# Substitutions in a nanobody against a family 2 glycosyltransferase

The surface covered by this nanobody consists of an exposed β-strand, the loop that follows it, and neighboring helices. It belongs to a glycosyltransferase family 2 protein from Glutamicibacter arilaitensis. All structures and binding effects described here were computed rather than measured, and may be mistaken.

Target sequence: MRKAVKSTMTLIPGRISVVIPAYNQEAYICDALSSLVRQKLGRWELEVLVVDDASDDQTAALVRSYQDQLPGLKLISLTENAGVSAARNAGLEQATGEYFTFLDPDDWYSPSTWKRWPNP

Starting nanobody: QVQLQESGGGLVQAGGSLRLSCAKSGRSRYTYDMGWFRQAPGKEREFVAAIFWDSGRANYADSVKGRFTILRDKGMNTAYLQMNSLEPEDTAVYYCAAGLWLLSSERDYNFWGQGTQVTVSS

The predicted pose of the binder on its target:
């Protein structure tokens, strides 16, 4: 997990931005998002940014179905497939958290992952 | 760069109907969802409705559910707000907005129109 650095911008203390690049990940995206719903955050606040890299399956619709369970969830849709590096960069451009991390859709976290972070 | 141009505002009697239009122009590598906000004199700007650009699924503020319908025409690159059963409390400047994600907060929208006045007389 990395501390965010952006020129002239004020980053939000105590917020972690989770950037999830996704392309045709309907098989995995719900598990990844559900793992974030289950996170025990302590004093941390999550901003979850899924970058949909022009998927042609149900990836985007499944992400949108999590809107009520993840209040900090944001979906960024690209108009054409640009690859994982471009999707990650698009997510970082929109991230506002003091810290950020990447989560691949076929990966996910245990419920206590963020309890080990220092308090903000 | 994305630009939004609103039209269709005006004066209408209570119980009447009005349709607002918002034309989106300019290039972007992002697909934007579209929304409408409004601001009455002396009040904060508030969410009215938003639409997912790809699916056409819409969300509404409780105060307008059943009376307002947000629509989009992908071919014309235009969003609409059909306002029926208008009440004096609907009087406001209505703003079109485009954003990368569909939320009810104005902070989540990247581009804004200039606003169009809707006045509902009693």
């Amino acid at each position: 997990m990395r501390k965010a650095v952006k020129s002239t911008m004020t980053l939000i203390p105590g917020r972690i931005s989770v950037v999830i690049p996704a392309y045709n990940q309907e098989a995995y995206i719900c598990d990844a998002l559900s793992s974030l719903v289950r996170q025990k955050l302590g004093r941390w606040e999550l901003e979850v940014l899924v970058v949909d890299d022009a998927s042609d399956d149900q990836t985007a619709a499944l992400v949108r179905s999590y809107q009520d369970q993840l209040p900090g969830l944001k979906l960024i849709s690209l108009t054409e497939n640009a690859g994982v590096s471009a999707a990650r960069n698009a997510g970082l451009e929109q991230a506002t958290g003091e810290y950020f991390t990447f989560l691949d859709p076929d990966d996910w976290y245990s419920p206590s992952t963020w309890k080990r972070w220092p308090n903000p | 760069q994305v630009q939004l141009q609103e039209s269709g505002g005006g004066l209408v009697q209570a119980g009447g109907s009005l349709r607002l239009s918002c034309a989106k122009s300019g290039r972007s590598r992002y697909t934007y969802d579209m929304g409408w906000f409004r601001q009455a004199p002396g009040k904060e700007r508030e969410f009215v409705a938003a639409i997912f650009w790809d699916s056409g699924r819409a969300n509404y503020a409780d105060s307008v559910k059943g009376r307002f319908t947000i629509l989009r025409d992908k071919g014309m690159n235009t969003a609409y707000l059909q306002m029926n059963s208008l009440e004096p409390e609907d009087t406001a400047v209505y703003y079109c907005a485009a954003g990368l994600w569909l939320l009810s907060s104005e902070r989540d929208y990247n581009f804004w129109g200039q606003g169009t006045q809707v006045t509902v007389s009693s």

Numbering runs sequentially along each chain, without an antibody scheme. In the starting model, the binder's CDR1 lay along target residues I76 to T79, CDR2 met the target's R64, and CDR3 reached its Q67, K74, I76 and Q94. Each variant was built on, and compared with, the best design so far, called the reference.

## S55N

The binder's S55, in CDR2, had no lasting contact with the target. With asparagine there, the variant ranked higher and became the reference. N55 made no stable contact either, so the contacts left the gain unexplained.

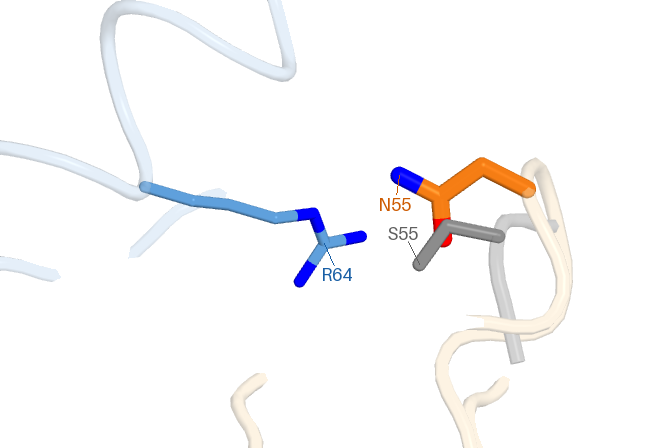
S55N near target R64, with the old side chain gray, the new one orange and the target residue blue. These views use one predicted model apiece and draw its polar contacts as dashes; the description keeps to bonds found in a majority of the models.

## T31R

In CDR1, T31 rested against the target's S77, and their backbones shared a hydrogen bond. Arginine left predicted binding essentially unchanged and was not kept. It preserved these interactions and also reached target T79, apparently to little benefit.

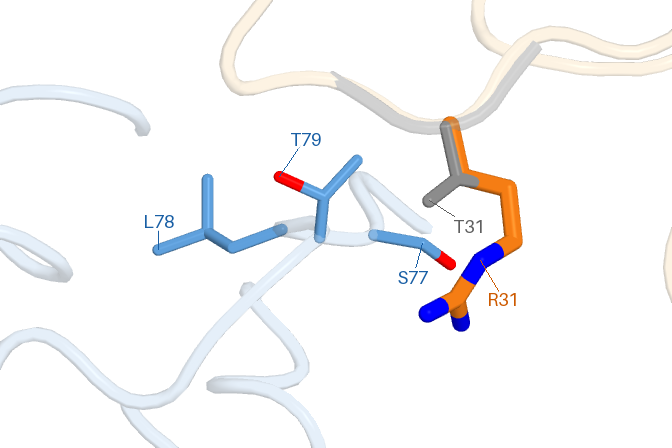
T31R beside target S77, L78 and T79.

## T31N

Asparagine next replaced the same threonine opposite target S77. This variant ranked about level with the reference, so threonine stayed. N31 added a hydrogen bond to S77 and contact with target T79. The backbone pairing, which many side chains can support, probably mattered more than these additions.

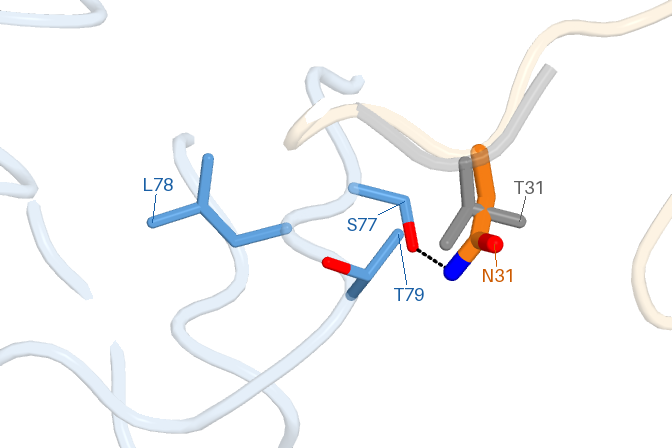
T31N with target S77, L78 and T79.

## R29S/L103I

R29 in CDR1 formed a salt bridge with target E93 and hydrogen-bonded through its backbone to target T79, while L103 in CDR3 grazed target Q67. The pair of substitutions was computed to be unfavorable and was dropped. S29 kept the backbone bonds but lost the salt bridge, and I103 found no steady partner. Losing the charge pair was a plausible cause, though not an isolated one.

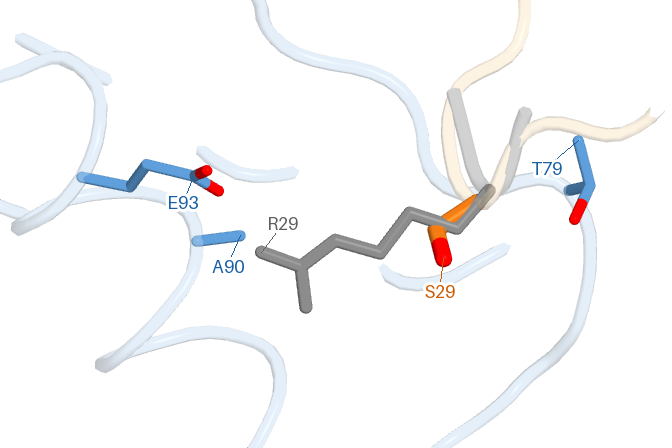
R29S near target T79, A90 and E93.

## Y30Q/T31Y

The binder's Y30 lay against target I76 and L78 and hydrogen-bonded to E93, while its neighbor T31 paired with target S77. Predicted binding was greatly reduced, and the reference stood. The variant could not be placed reliably on the target. Removing an aromatic ring from hydrophobic side chains may have been costly, although the bulk of Y31 could also have contributed.

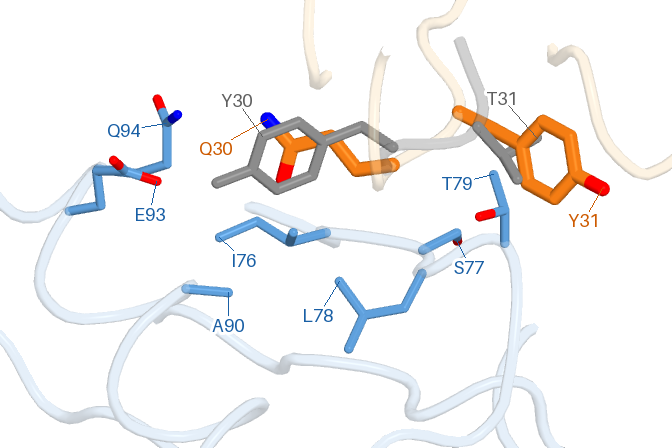
Y30Q/T31Y along target I76 to T79.

## F52Y/L103S

F52 in CDR2 leaned on the target's R64, and L103 only brushed target Q67. The variant ranked far better, and both substitutions were carried forward.

Y52 retained the R64 contact and hydrogen-bonded to Q67, whereas S103 had no lasting contact. Elsewhere, the binder's W101 gained contact with target Q94, and its Y30 lost the bond to E93. The tyrosine hydroxyl may have suited this polar helix, and serine may have removed a poorly buried hydrophobic group, but their effects could not be separated.

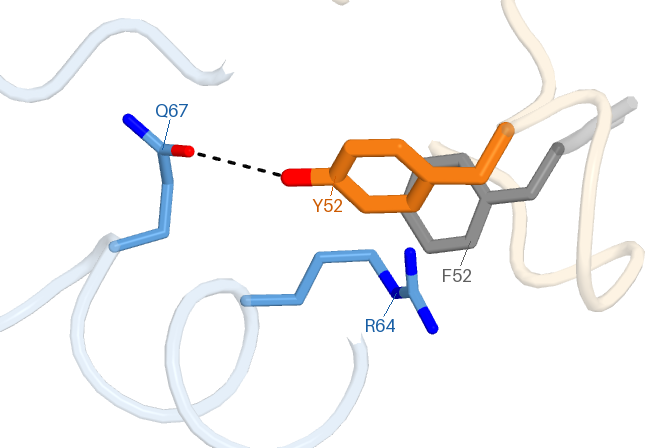
F52Y beside target R64 and Q67.

## Y30W/T31I

In the new reference, Y30 covered target I76 and L78, and T31 held its backbone bond to S77. Replacing both was predicted to be very damaging, and neither change was kept. W30 extended to target A90, and I31 touched S77 through T79. However, the binder's Y52 lost its bond to Q67 and W101 left Q94, suggesting that a bulkier CDR1 disturbed the fit of the other loops.

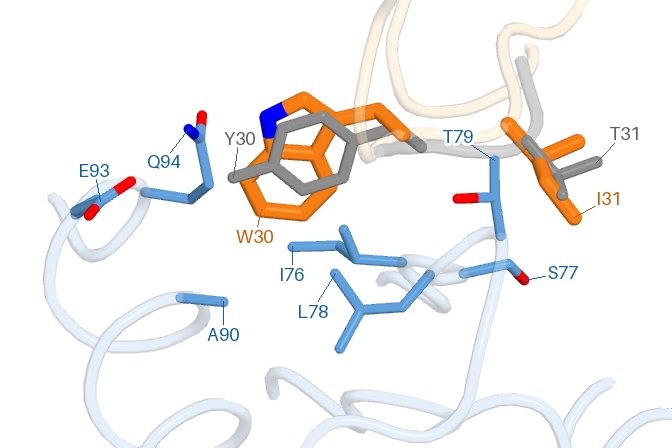
Y30W/T31I with target I76 to T79 and A90.

## T31I

Here isoleucine alone replaced T31, the backbone partner of target S77. It was predicted to be tolerated, without a gain that would change the reference. I31 kept the bond and again touched S77 through T79. This pointed to tryptophan, alone or in combination, as the previous variant's problem.

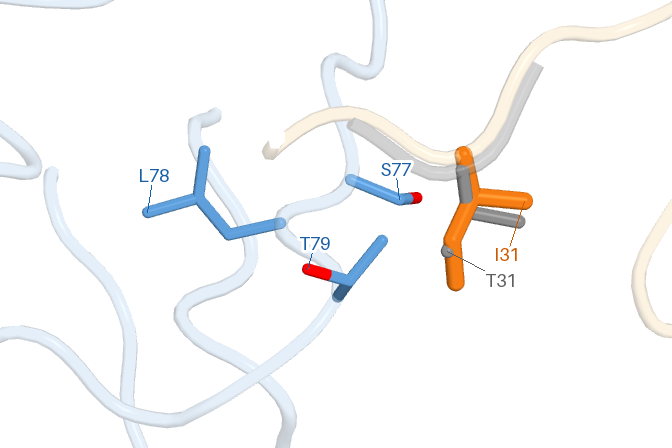
T31I opposite target S77, L78 and T79.

## Y30R/L100F

Y30 sat on target I76 and L78, and L100 in CDR3 sat against target Q94. The double substitution ranked far lower and was discarded. No dependable binding arrangement emerged. A charged arginine would probably suit the hydrophobic pair poorly, although this variant did not separate the two changes.

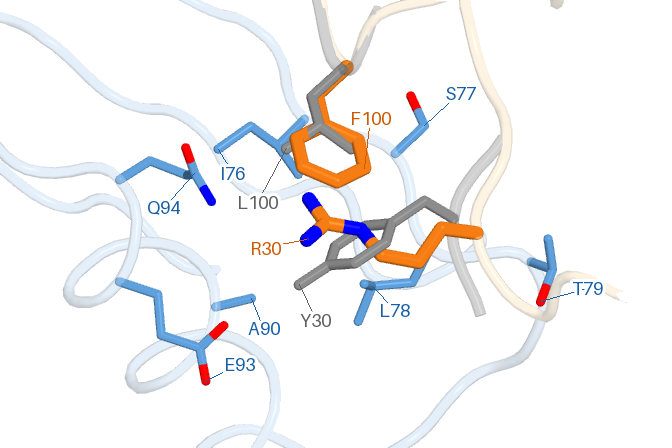
Y30R/L100F laid onto the earlier design's pose, near target I76, L78 and Q94.

## Y30V/W101D

Both replaced rings touched target I76, with Y30 also reaching L78 and W101 reaching K74 and Q94. Predicted binding was reduced, so the rings stayed. V30 contacted only I76, and D101 merely skimmed target Q67, L73 and K74. The binder's D33 gained a salt bridge to R64 and its L100 met I76, but these apparently could not replace the lost aromatic surface.

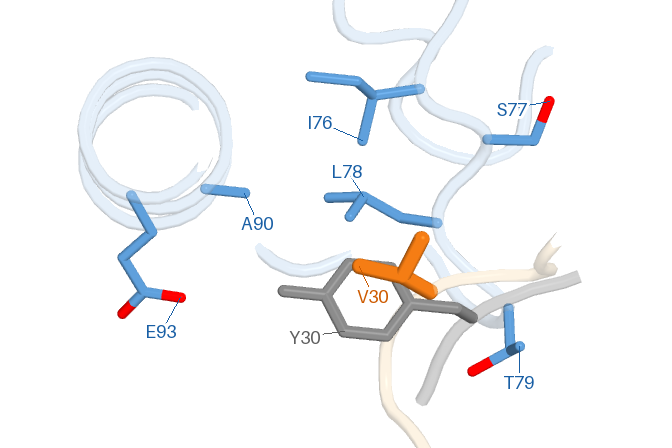
Y30V near target I76 and L78.

## Y52D/W101V

Y52 engaged target R64 and Q67, while W101 spanned target K74, I76 and Q94. This combination was computed to be strongly unfavorable and was set aside. Its modelled position was too uncertain to assign contacts. Aspartate could in principle pair with arginine, but giving up two broad rings likely outweighed any such attraction.

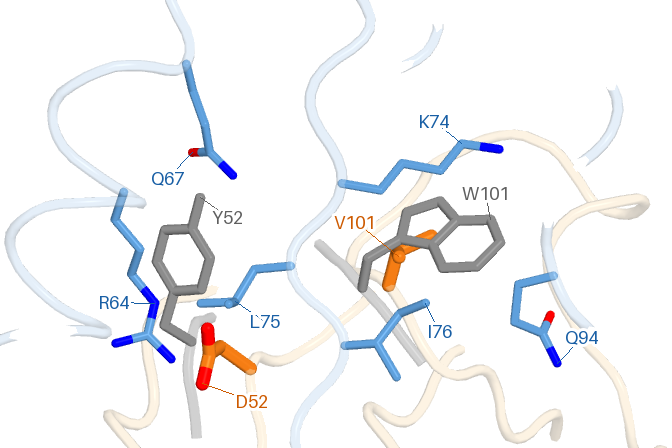
Y52D/W101V with target R64, Q67, K74, I76 and Q94.

## S28N/L100Y

S28 in CDR1 made glancing contact with target T79, and L100 rested on target Q94. The variant ranked much worse and was not adopted. Both new residues kept those contacts, yet the binder's Y52 lost its hydrogen bond to Q67. The binder may have shifted, though the contacts hardly explained so large a drop.

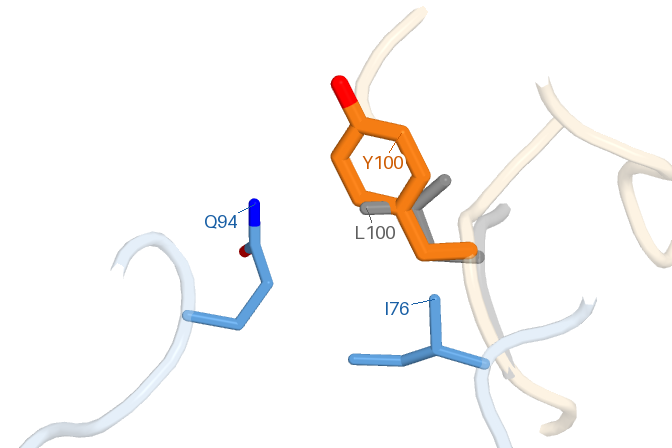
L100Y beside target I76 and Q94.

## Y30H

Histidine alone replaced the tyrosine covering target I76 and L78. Predicted binding was sharply reduced, and tyrosine was retained. The model offered no trustworthy placement. This single substitution showed that position 30 was itself sensitive, probably because a smaller, more polar ring matched the hydrophobic patch poorly.

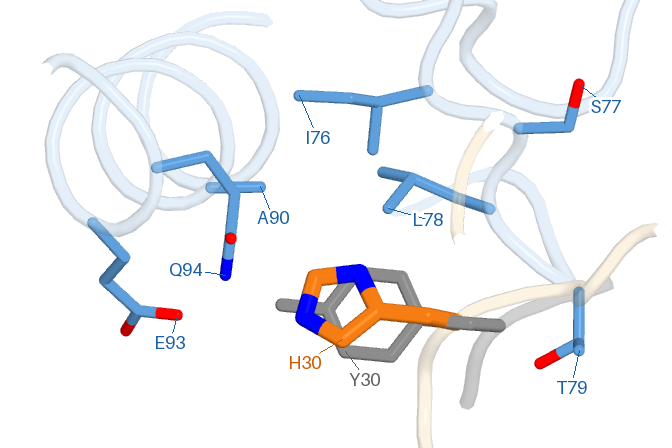
Y30H near target I76, L78 and E93.

## R29Q/W101L

R29 supplied the salt bridge to target E93, and W101 lay across target K74, I76 and Q94. Together the substitutions were predicted to be highly damaging, leaving the reference in place. The complex could not be modelled with confidence. Glutamine lacks the charge and leucine offers less surface, so either loss might have been responsible.

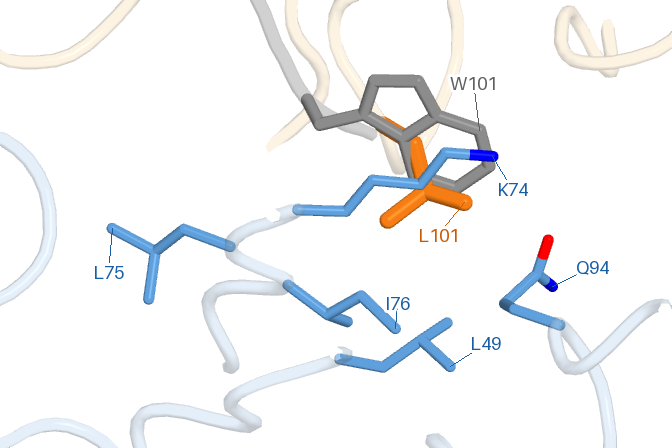
W101L with target K74, I76 and Q94.

## D33P/N55S

D33 in CDR1 had no persistent target contact in the reference, and N55, here returned to serine, lightly touched target R64. Predicted binding improved, and this variant became the reference. P33 had no steady partner, S55 still grazed R64, and the binder's D54 lost a salt bridge to R64. The contacts did not explain the gain. Proline might have stiffened the loop, but it was never tested alone.

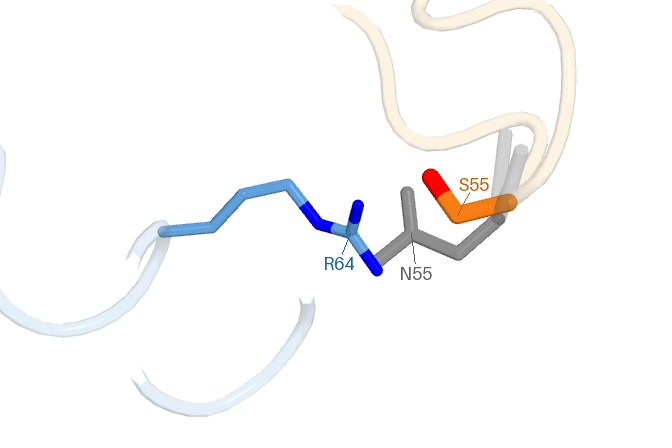
N55S near target R64.

## T31F/L100V

T31 paired with the backbone of target S77, and L100 contacted target Q94. The variant ranked far below the reference and was dropped. F31 spread over S77 through T79 and V100 added target I76, while the binder's W101 lost its own contact with I76. Displacing tryptophan may have cost more than the added contacts returned.

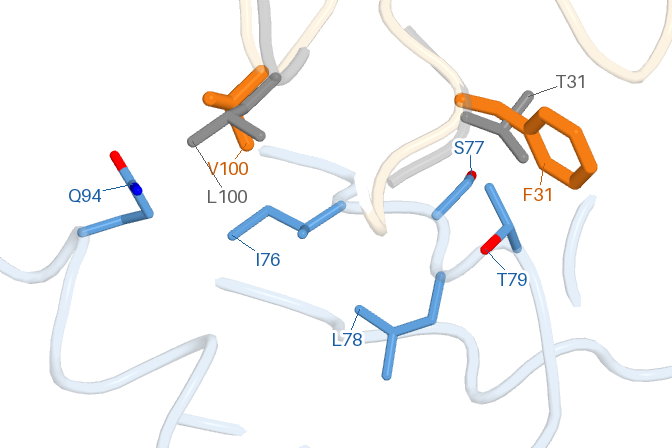
T31F/L100V with target I76 to T79 and Q94.

## Y30F/L100F

Phenylalanine replaced both Y30, on target I76 and L78, and L100, on target Q94. Predicted binding was about unchanged, and the reference remained. Both rings preserved those contacts, and F30 also reached target A90. The hydroxyl at position 30 thus seemed dispensable, and arginine became the likelier cause of the Y30R/L100F result.

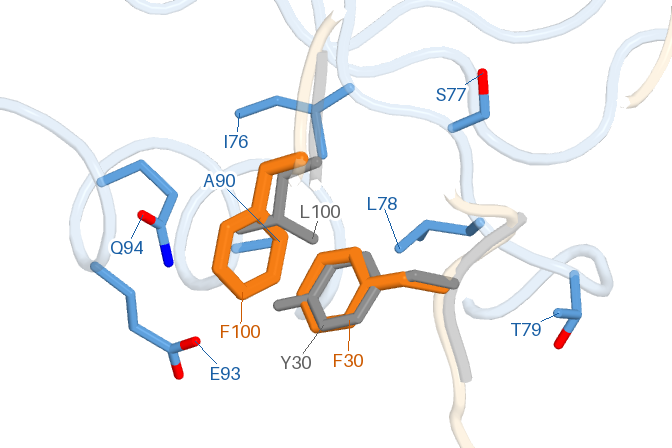
Y30F/L100F near target I76, L78, A90 and Q94.

## The final design and what the target favors

The best design carried D33P/F52Y/L103S, with position 55 back at its original serine. It ranked far higher than the start, and its interface was modelled with confidence.

Final nanobody: QVQLQESGGGLVQAGGSLRLSCAKSGRSRYTYPMGWFRQAPGKEREFVAAIYWDSGRANYADSVKGRFTILRDKGMNTAYLQMNSLEPEDTAVYYCAAGLWLSSSERDYNFWGQGTQVTVSS

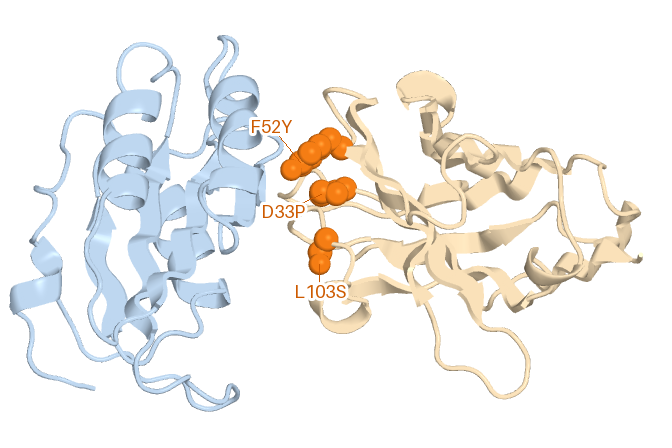
The final complex, with the target pale blue, the binder pale orange and side chains that differ from the start as orange spheres.

The predictions favored a CDR1 whose backbone paired with target S77 and T79. Alongside that pairing, they favored arginine at binder position 29, facing target E93, and tyrosine or phenylalanine at 30, over target I76 and L78. Position 31 accepted arginine, asparagine or isoleucine without benefit.

In CDR3, they favored tryptophan at 101, across target K74, I76 and Q94, and leucine or phenylalanine at 100, although these positions, like 29, were changed only in pairs. The largest gain came from Y52 together with S103. Y52 still lay against target R64 in the final model, but its bond to Q67 was no longer evident.

The predictions argued against polar, small or oversized replacements at binder position 30, and against combinations that shrank W101, put an aromatic ring at 31, or put tyrosine or valine at 100. Extra contacts in one loop tended not to help when established contacts elsewhere were lost.